# Changing a minibinder against FlgB, one residue at a time

The target was the flagellar basal body rod protein FlgB from a Syntrophaceae bacterium.

Target sequence: MEFLFGKTIKILTSMMDFRSQKHQLISSNIANIDTPEYTSKDLQFKGLIGEAMQKQLTKTDKKHISGQFVNAGIIEGDFVDSEERVNVEKEMANLAENHLLYNLSVELLSRKLRSIKTVLNEVK

Starting binder sequence: SPFAALDEFGDVLFEAAGNPRTRDVIRIIVVALELDAEEAEGDPGLEAFVRYRRRLVRNVRRRLAQ

All structures and binding effects described here came from computation, not measurement.

## Trial 1: L13K

L13K, in the binder's first helix, greatly underperformed the parent sequence in silico. The leucine had rested against target L108, and with lysine the binder could not be placed reliably. A charged group was probably too costly to bury against that nonpolar surface.

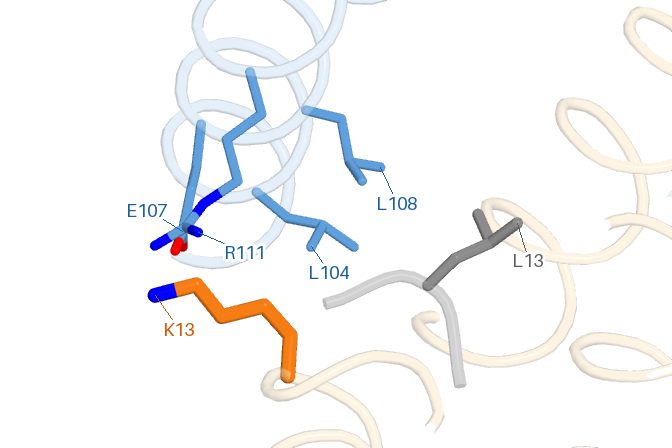
L13K overlaid on the parent pose near target L104, E107, L108 and R111, with the old side chain gray, the new one orange and target residues blue. In every panel, a dashed line is a polar contact in that particular model; some don't hold up in repeat predictions, and the text doesn't count them.

## Trial 2: L64F

With L64F in the third helix, the binder performed on par with the parent sequence in silico. Neither side chain met the target consistently, so the ring presumably had nothing to add. The leucine stayed.

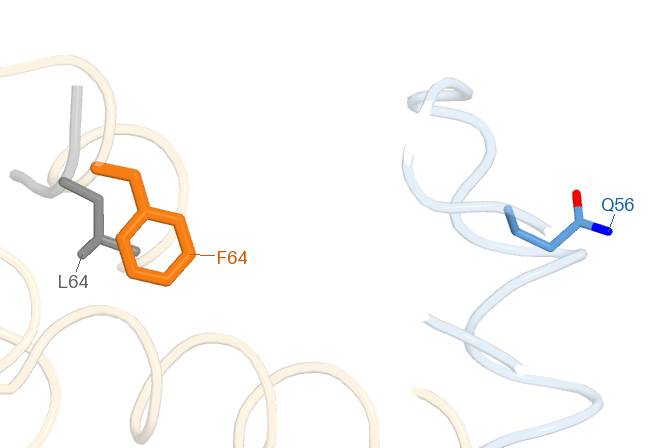
L64F, shown with target Q56.

## Trial 3: I28V

I28V, in the second helix, made little difference in silico and was not kept. Isoleucine had touched target I49 and M53, whereas valine, one carbon smaller, retained only M53. The contact with I49 appeared dispensable.

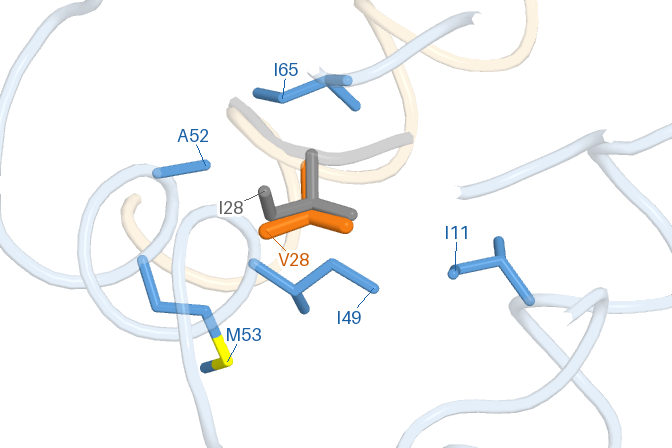
I28V among target I11, I49, A52, M53 and I65.

## Trial 4: E8Y

The first-helix change E8Y underperformed by a wide margin in silico. Glutamate had formed salt bridges with target R111 and R114. Tyrosine still lay against R111 but could not pair with either charge, which likely explained the drop. Binder R53 also lost contact with target F3.

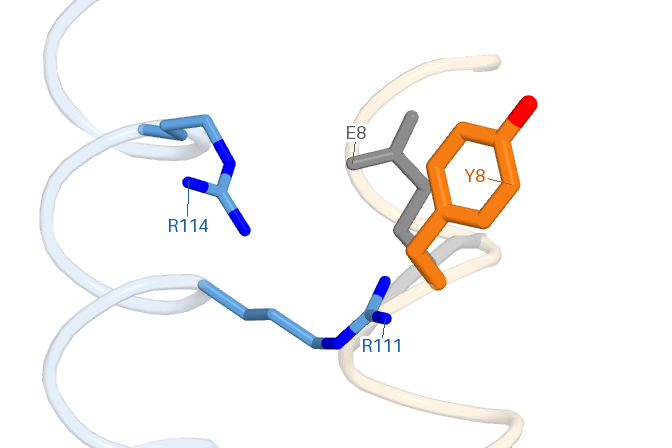
E8Y beside target R111 and R114.

## Trial 5: D24H

In silico, D24H in the second helix roughly matched the parent sequence, which was retained. Aspartate had leaned on target M53, while histidine met L101 instead, perhaps an even trade. Binder R61 no longer sat near the like-charged target K62. Binder R53 again left target F3, suggesting that this loss had not driven the previous result.

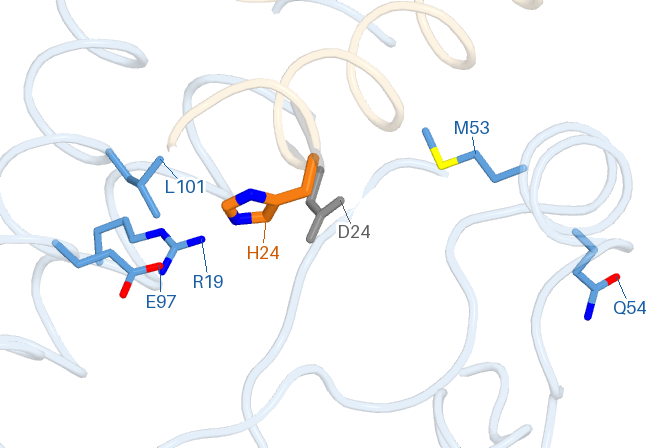
D24H with target R19, M53, E97 and L101.

## Trial 6: R27Y

R27Y, also in the second helix, came out about level in silico and was set aside. Arginine had only grazed target Q56, and tyrosine settled against it more fully. Closer contact with this polar loop residue brought no clear predicted benefit.

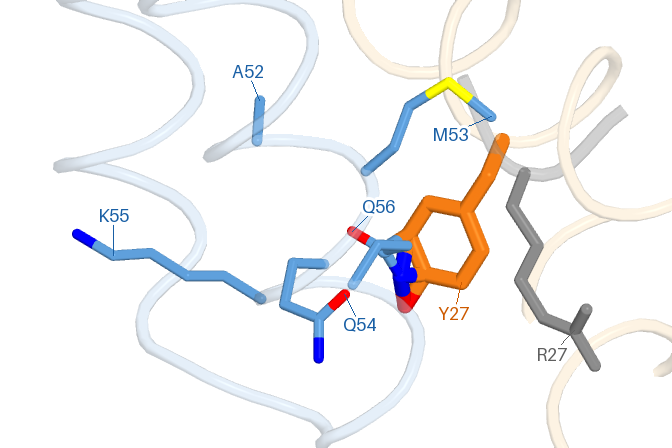
R27Y alongside target residues A52 through Q56.

## Trial 7: S1N

Changing the binder's N-terminus with S1N left performance essentially unchanged in silico, and serine remained. Both small polar residues merely brushed target T118 and E122, consistent with a peripheral position.

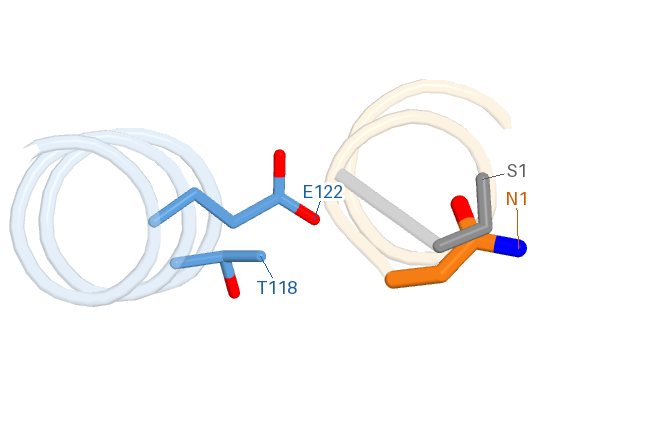
S1N near target T118 and E122.

## Trial 8: I29W

The I29W variant severely underperformed the parent sequence in silico. From the second helix, isoleucine had nestled against target L12, but tryptophan yielded no dependable binding arrangement. Since both are hydrophobic, the likely problem was the size and shape of the rigid indole ring.

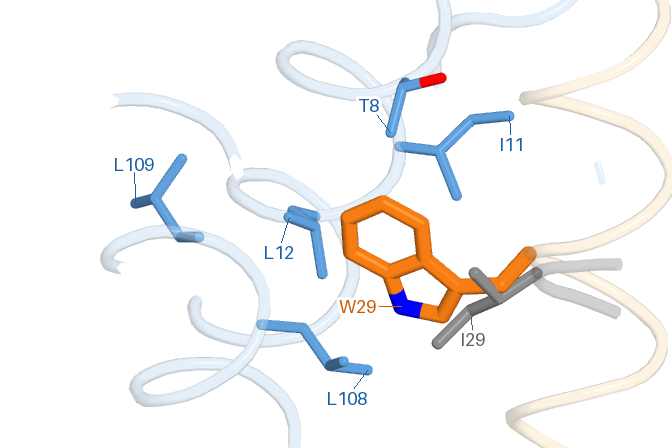
I29W with target T8, I11, L12, L108 and L109.

## Trial 9: R27D

R27D underperformed in silico. Aspartate gave up arginine's glancing contact with target Q56. Along the same helix, binder D24 and I28 both lost target M53, and I28 picked up L48. Binder R61 was also no longer near target K62.

Tyrosine had been tolerated here, so losing the positive charge seemed an insufficient explanation. A short, negative side chain one turn from binder D24 may instead have unsettled the helix.

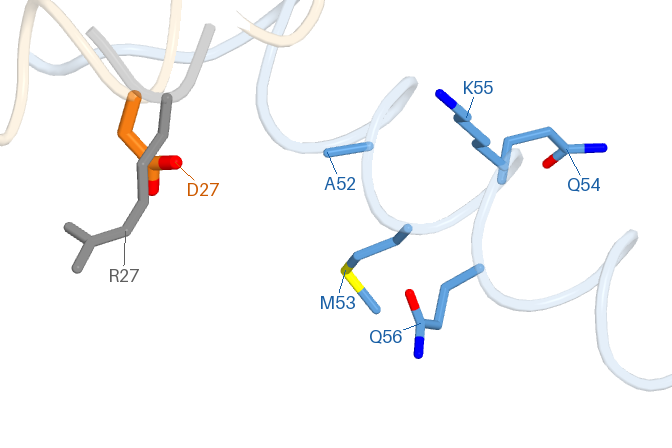
R27D alongside target residues A52 through Q56.

## Trial 10: F49Y

F49Y, in the third helix, outperformed the parent sequence in silico and was carried forward. Phenylalanine had contacted target F3 and V119, whereas tyrosine made a hydrogen bond to target K112. Elsewhere, the backbone of binder L33 gained a hydrogen bond to target T8, and binder R53 lost target F3. The added hydroxyl may have helped by giving the lysine a polar partner without sacrificing the ring.

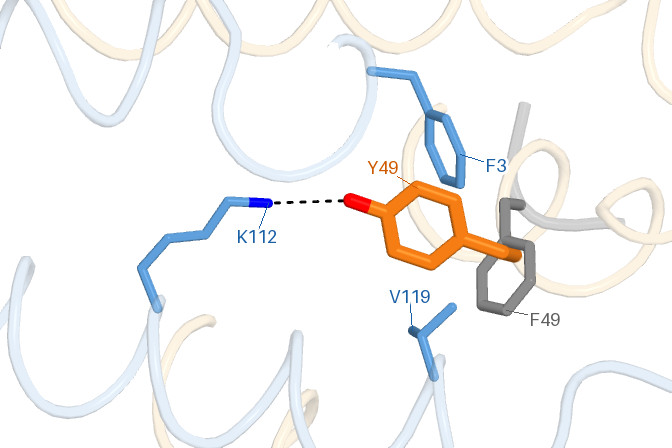
F49Y with target F3, K112 and V119.

## Trial 11: A32W

Placed in the second helix, A32W heavily underperformed the new parent sequence in silico. Alanine had sat against target K7 and T8, while tryptophan reached K7, I11 and F69. Binder L46 and Y49 gained target L4 and F5, respectively.

However, binder L33 lost its hydrogen bond to target T8, and binder L35 and D36 lost target K7 and G6, respectively. The bulky ring probably wedged the helix away from a stretch that alanine had let it approach closely.

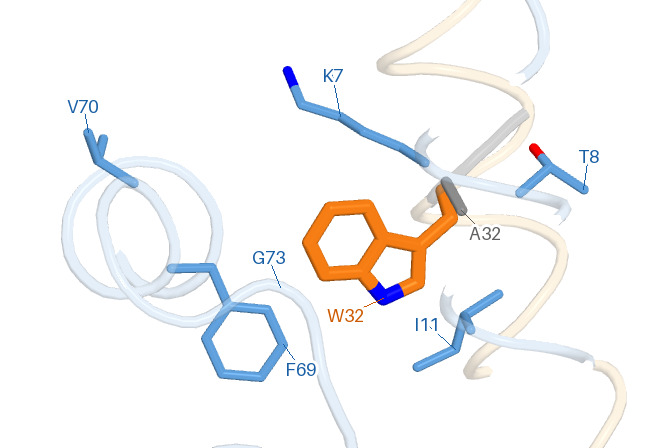
A32W among target K7, T8, I11 and F69.

## Trial 12: V25F

The second-helix change V25F outperformed in silico and joined F49Y in the parent sequence. In the preceding parent, valine had reached only target M15. Phenylalanine kept that contact and extended to L12, M53 and L101. Its ring apparently filled a hydrophobic hollow, lined with leucine and pliable methionine, that valine had left partly empty.

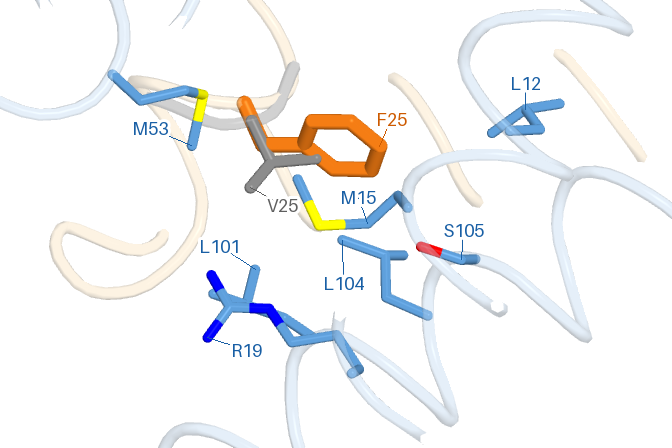
V25F among target L12, M15, M53 and L101.

## Trial 13: V31T

Little changed in silico with V31T in the second helix, so valine stayed. It had contacted target I65 and S66, whereas the similarly shaped but polar threonine only skimmed S66. Binder L35 lost target F69, and binder Y49 lost its hydrogen bond to target K112, casting doubt on that bond as the sole reason for the earlier F49Y gain.

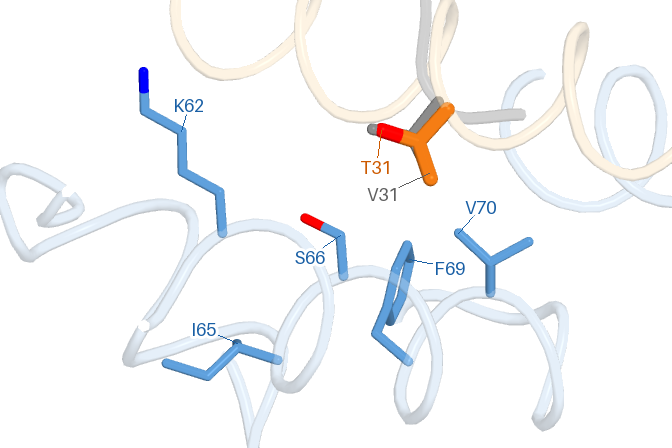
V31T near target K62, I65, S66 and F69.

## Trial 14: E34P

E34P sharply underperformed the parent sequence in silico. Glutamate had made a salt bridge with target K62, and the proline variant had no reliably predicted placement. Proline lacks the backbone amide hydrogen that a helix relies on, so it may have distorted the second helix. This trial could not separate that effect from the loss of charge.

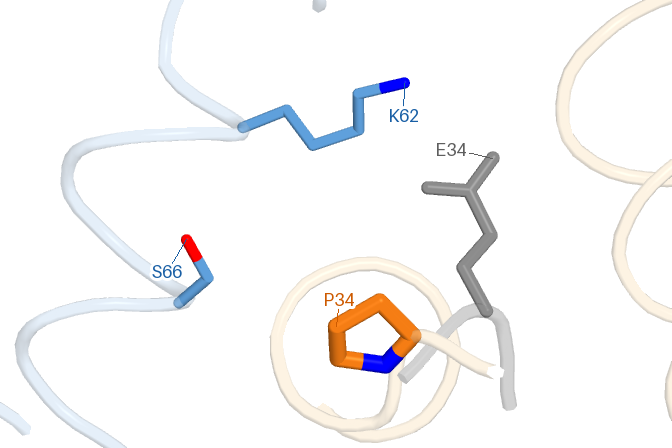
E34P overlaid on the parent pose, with target K62 and S66.

## Trial 15: F25W

F25W performed about as well as the parent sequence in silico and was not adopted. Tryptophan preserved phenylalanine's contacts, added target I11 and I75, and hydrogen-bonded to S105. Binder V31 and L35 gained target V70, with L35 leaving F69, and binder Y49 gained target L4. The site seemed roomy enough for either ring, but the extra contacts gave no further predicted advantage.

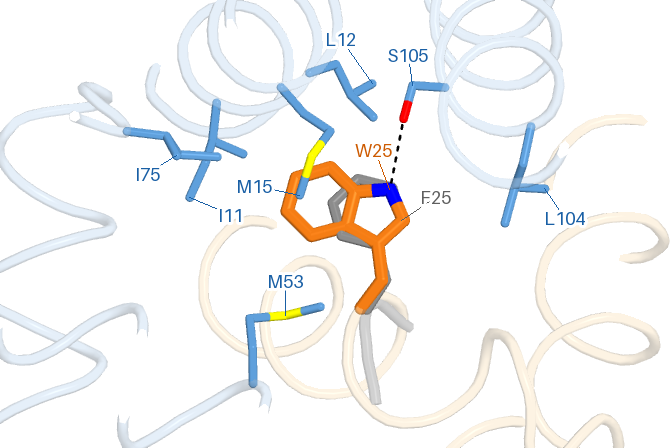
F25W among target I11, L12, M15, M53, I75 and S105.

## Trial 16: V12T

In the first helix, V12T proved roughly neutral in silico and was not retained. Valine had touched target E107, L108 and R111. Threonine kept E107 and L108 and hydrogen-bonded to R111. Binder E8 exchanged its salbridge with R111 for a backbone hydrogen bond, and binder Y49 gained target L4. These gains and losses may have cancelled out.

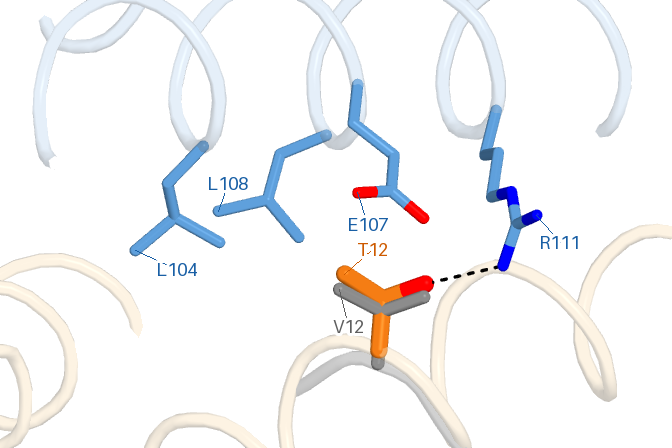
V12T with target L104, E107, L108 and R111.

## Trial 17: I28L

I28L ran about even in silico, leaving the parent sequence in place. Isoleucine had contacted target I11, M53 and F69, and leucine added I49 and I75. Binder D24 regained target M53. Possibly offsetting this, binder E8 lost its packing against target R111, and binder L33 and Y49 lost their respective hydrogen bonds to target T8 and K112.

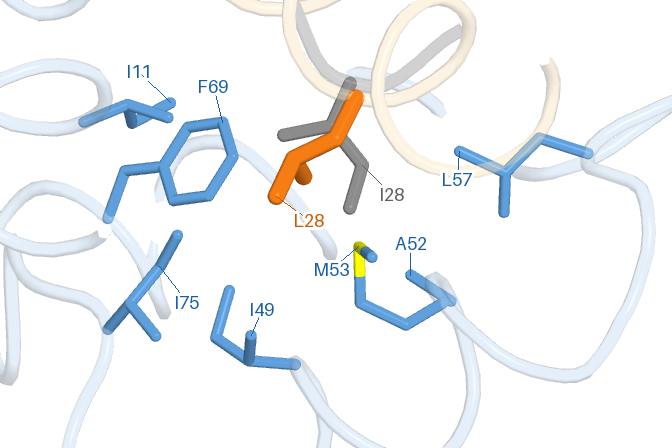
I28L among target I11, I49, M53, F69 and I75.

## The resulting design

The best design combined F49Y and V25F. It outperformed the starting binder in silico, and its interface was predicted with confidence.

Final binder sequence: SPFAALDEFGDVLFEAAGNPRTRDFIRIIVVALELDAEEAEGDPGLEAYVRYRRRLVRNVRRRLAQ

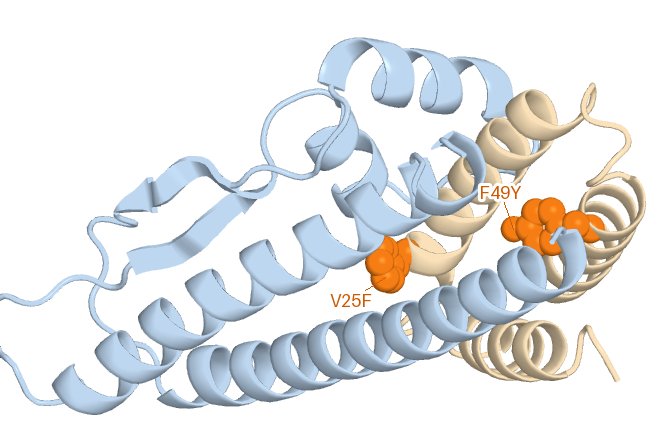
The final complex, with the target pale blue, the binder pale orange and the V25F and F49Y side chains as orange spheres.

## What the predictions favored

The predictions favored a hydrophobic core formed by the binder's first two helices. Binder F9, V12 and L13 gathered around target L108, while binder F25 and I29 met the patch around target L12. Position 25 did best with an aromatic ring, either phenylalanine or tryptophan. Positions 29 and 32 preferred isoleucine and alanine, respectively, to tryptophan.

Around that core, the models favored glutamate at binder position 8, facing target R111 and R114, and tyrosine at 49, near target K112. Binder D36 and E39 made polar contacts around target K7, although neither was varied. Positions 12, 28 and 31 accepted conservative changes, and the changes tried at 1, 24 and 64 had little effect.

For predicted binding, the changes to avoid were lysine at 13, loss of the acidic side chain at 8, aspartate at 27, a bulky ring at 29 or 32, and proline within the second helix at 34.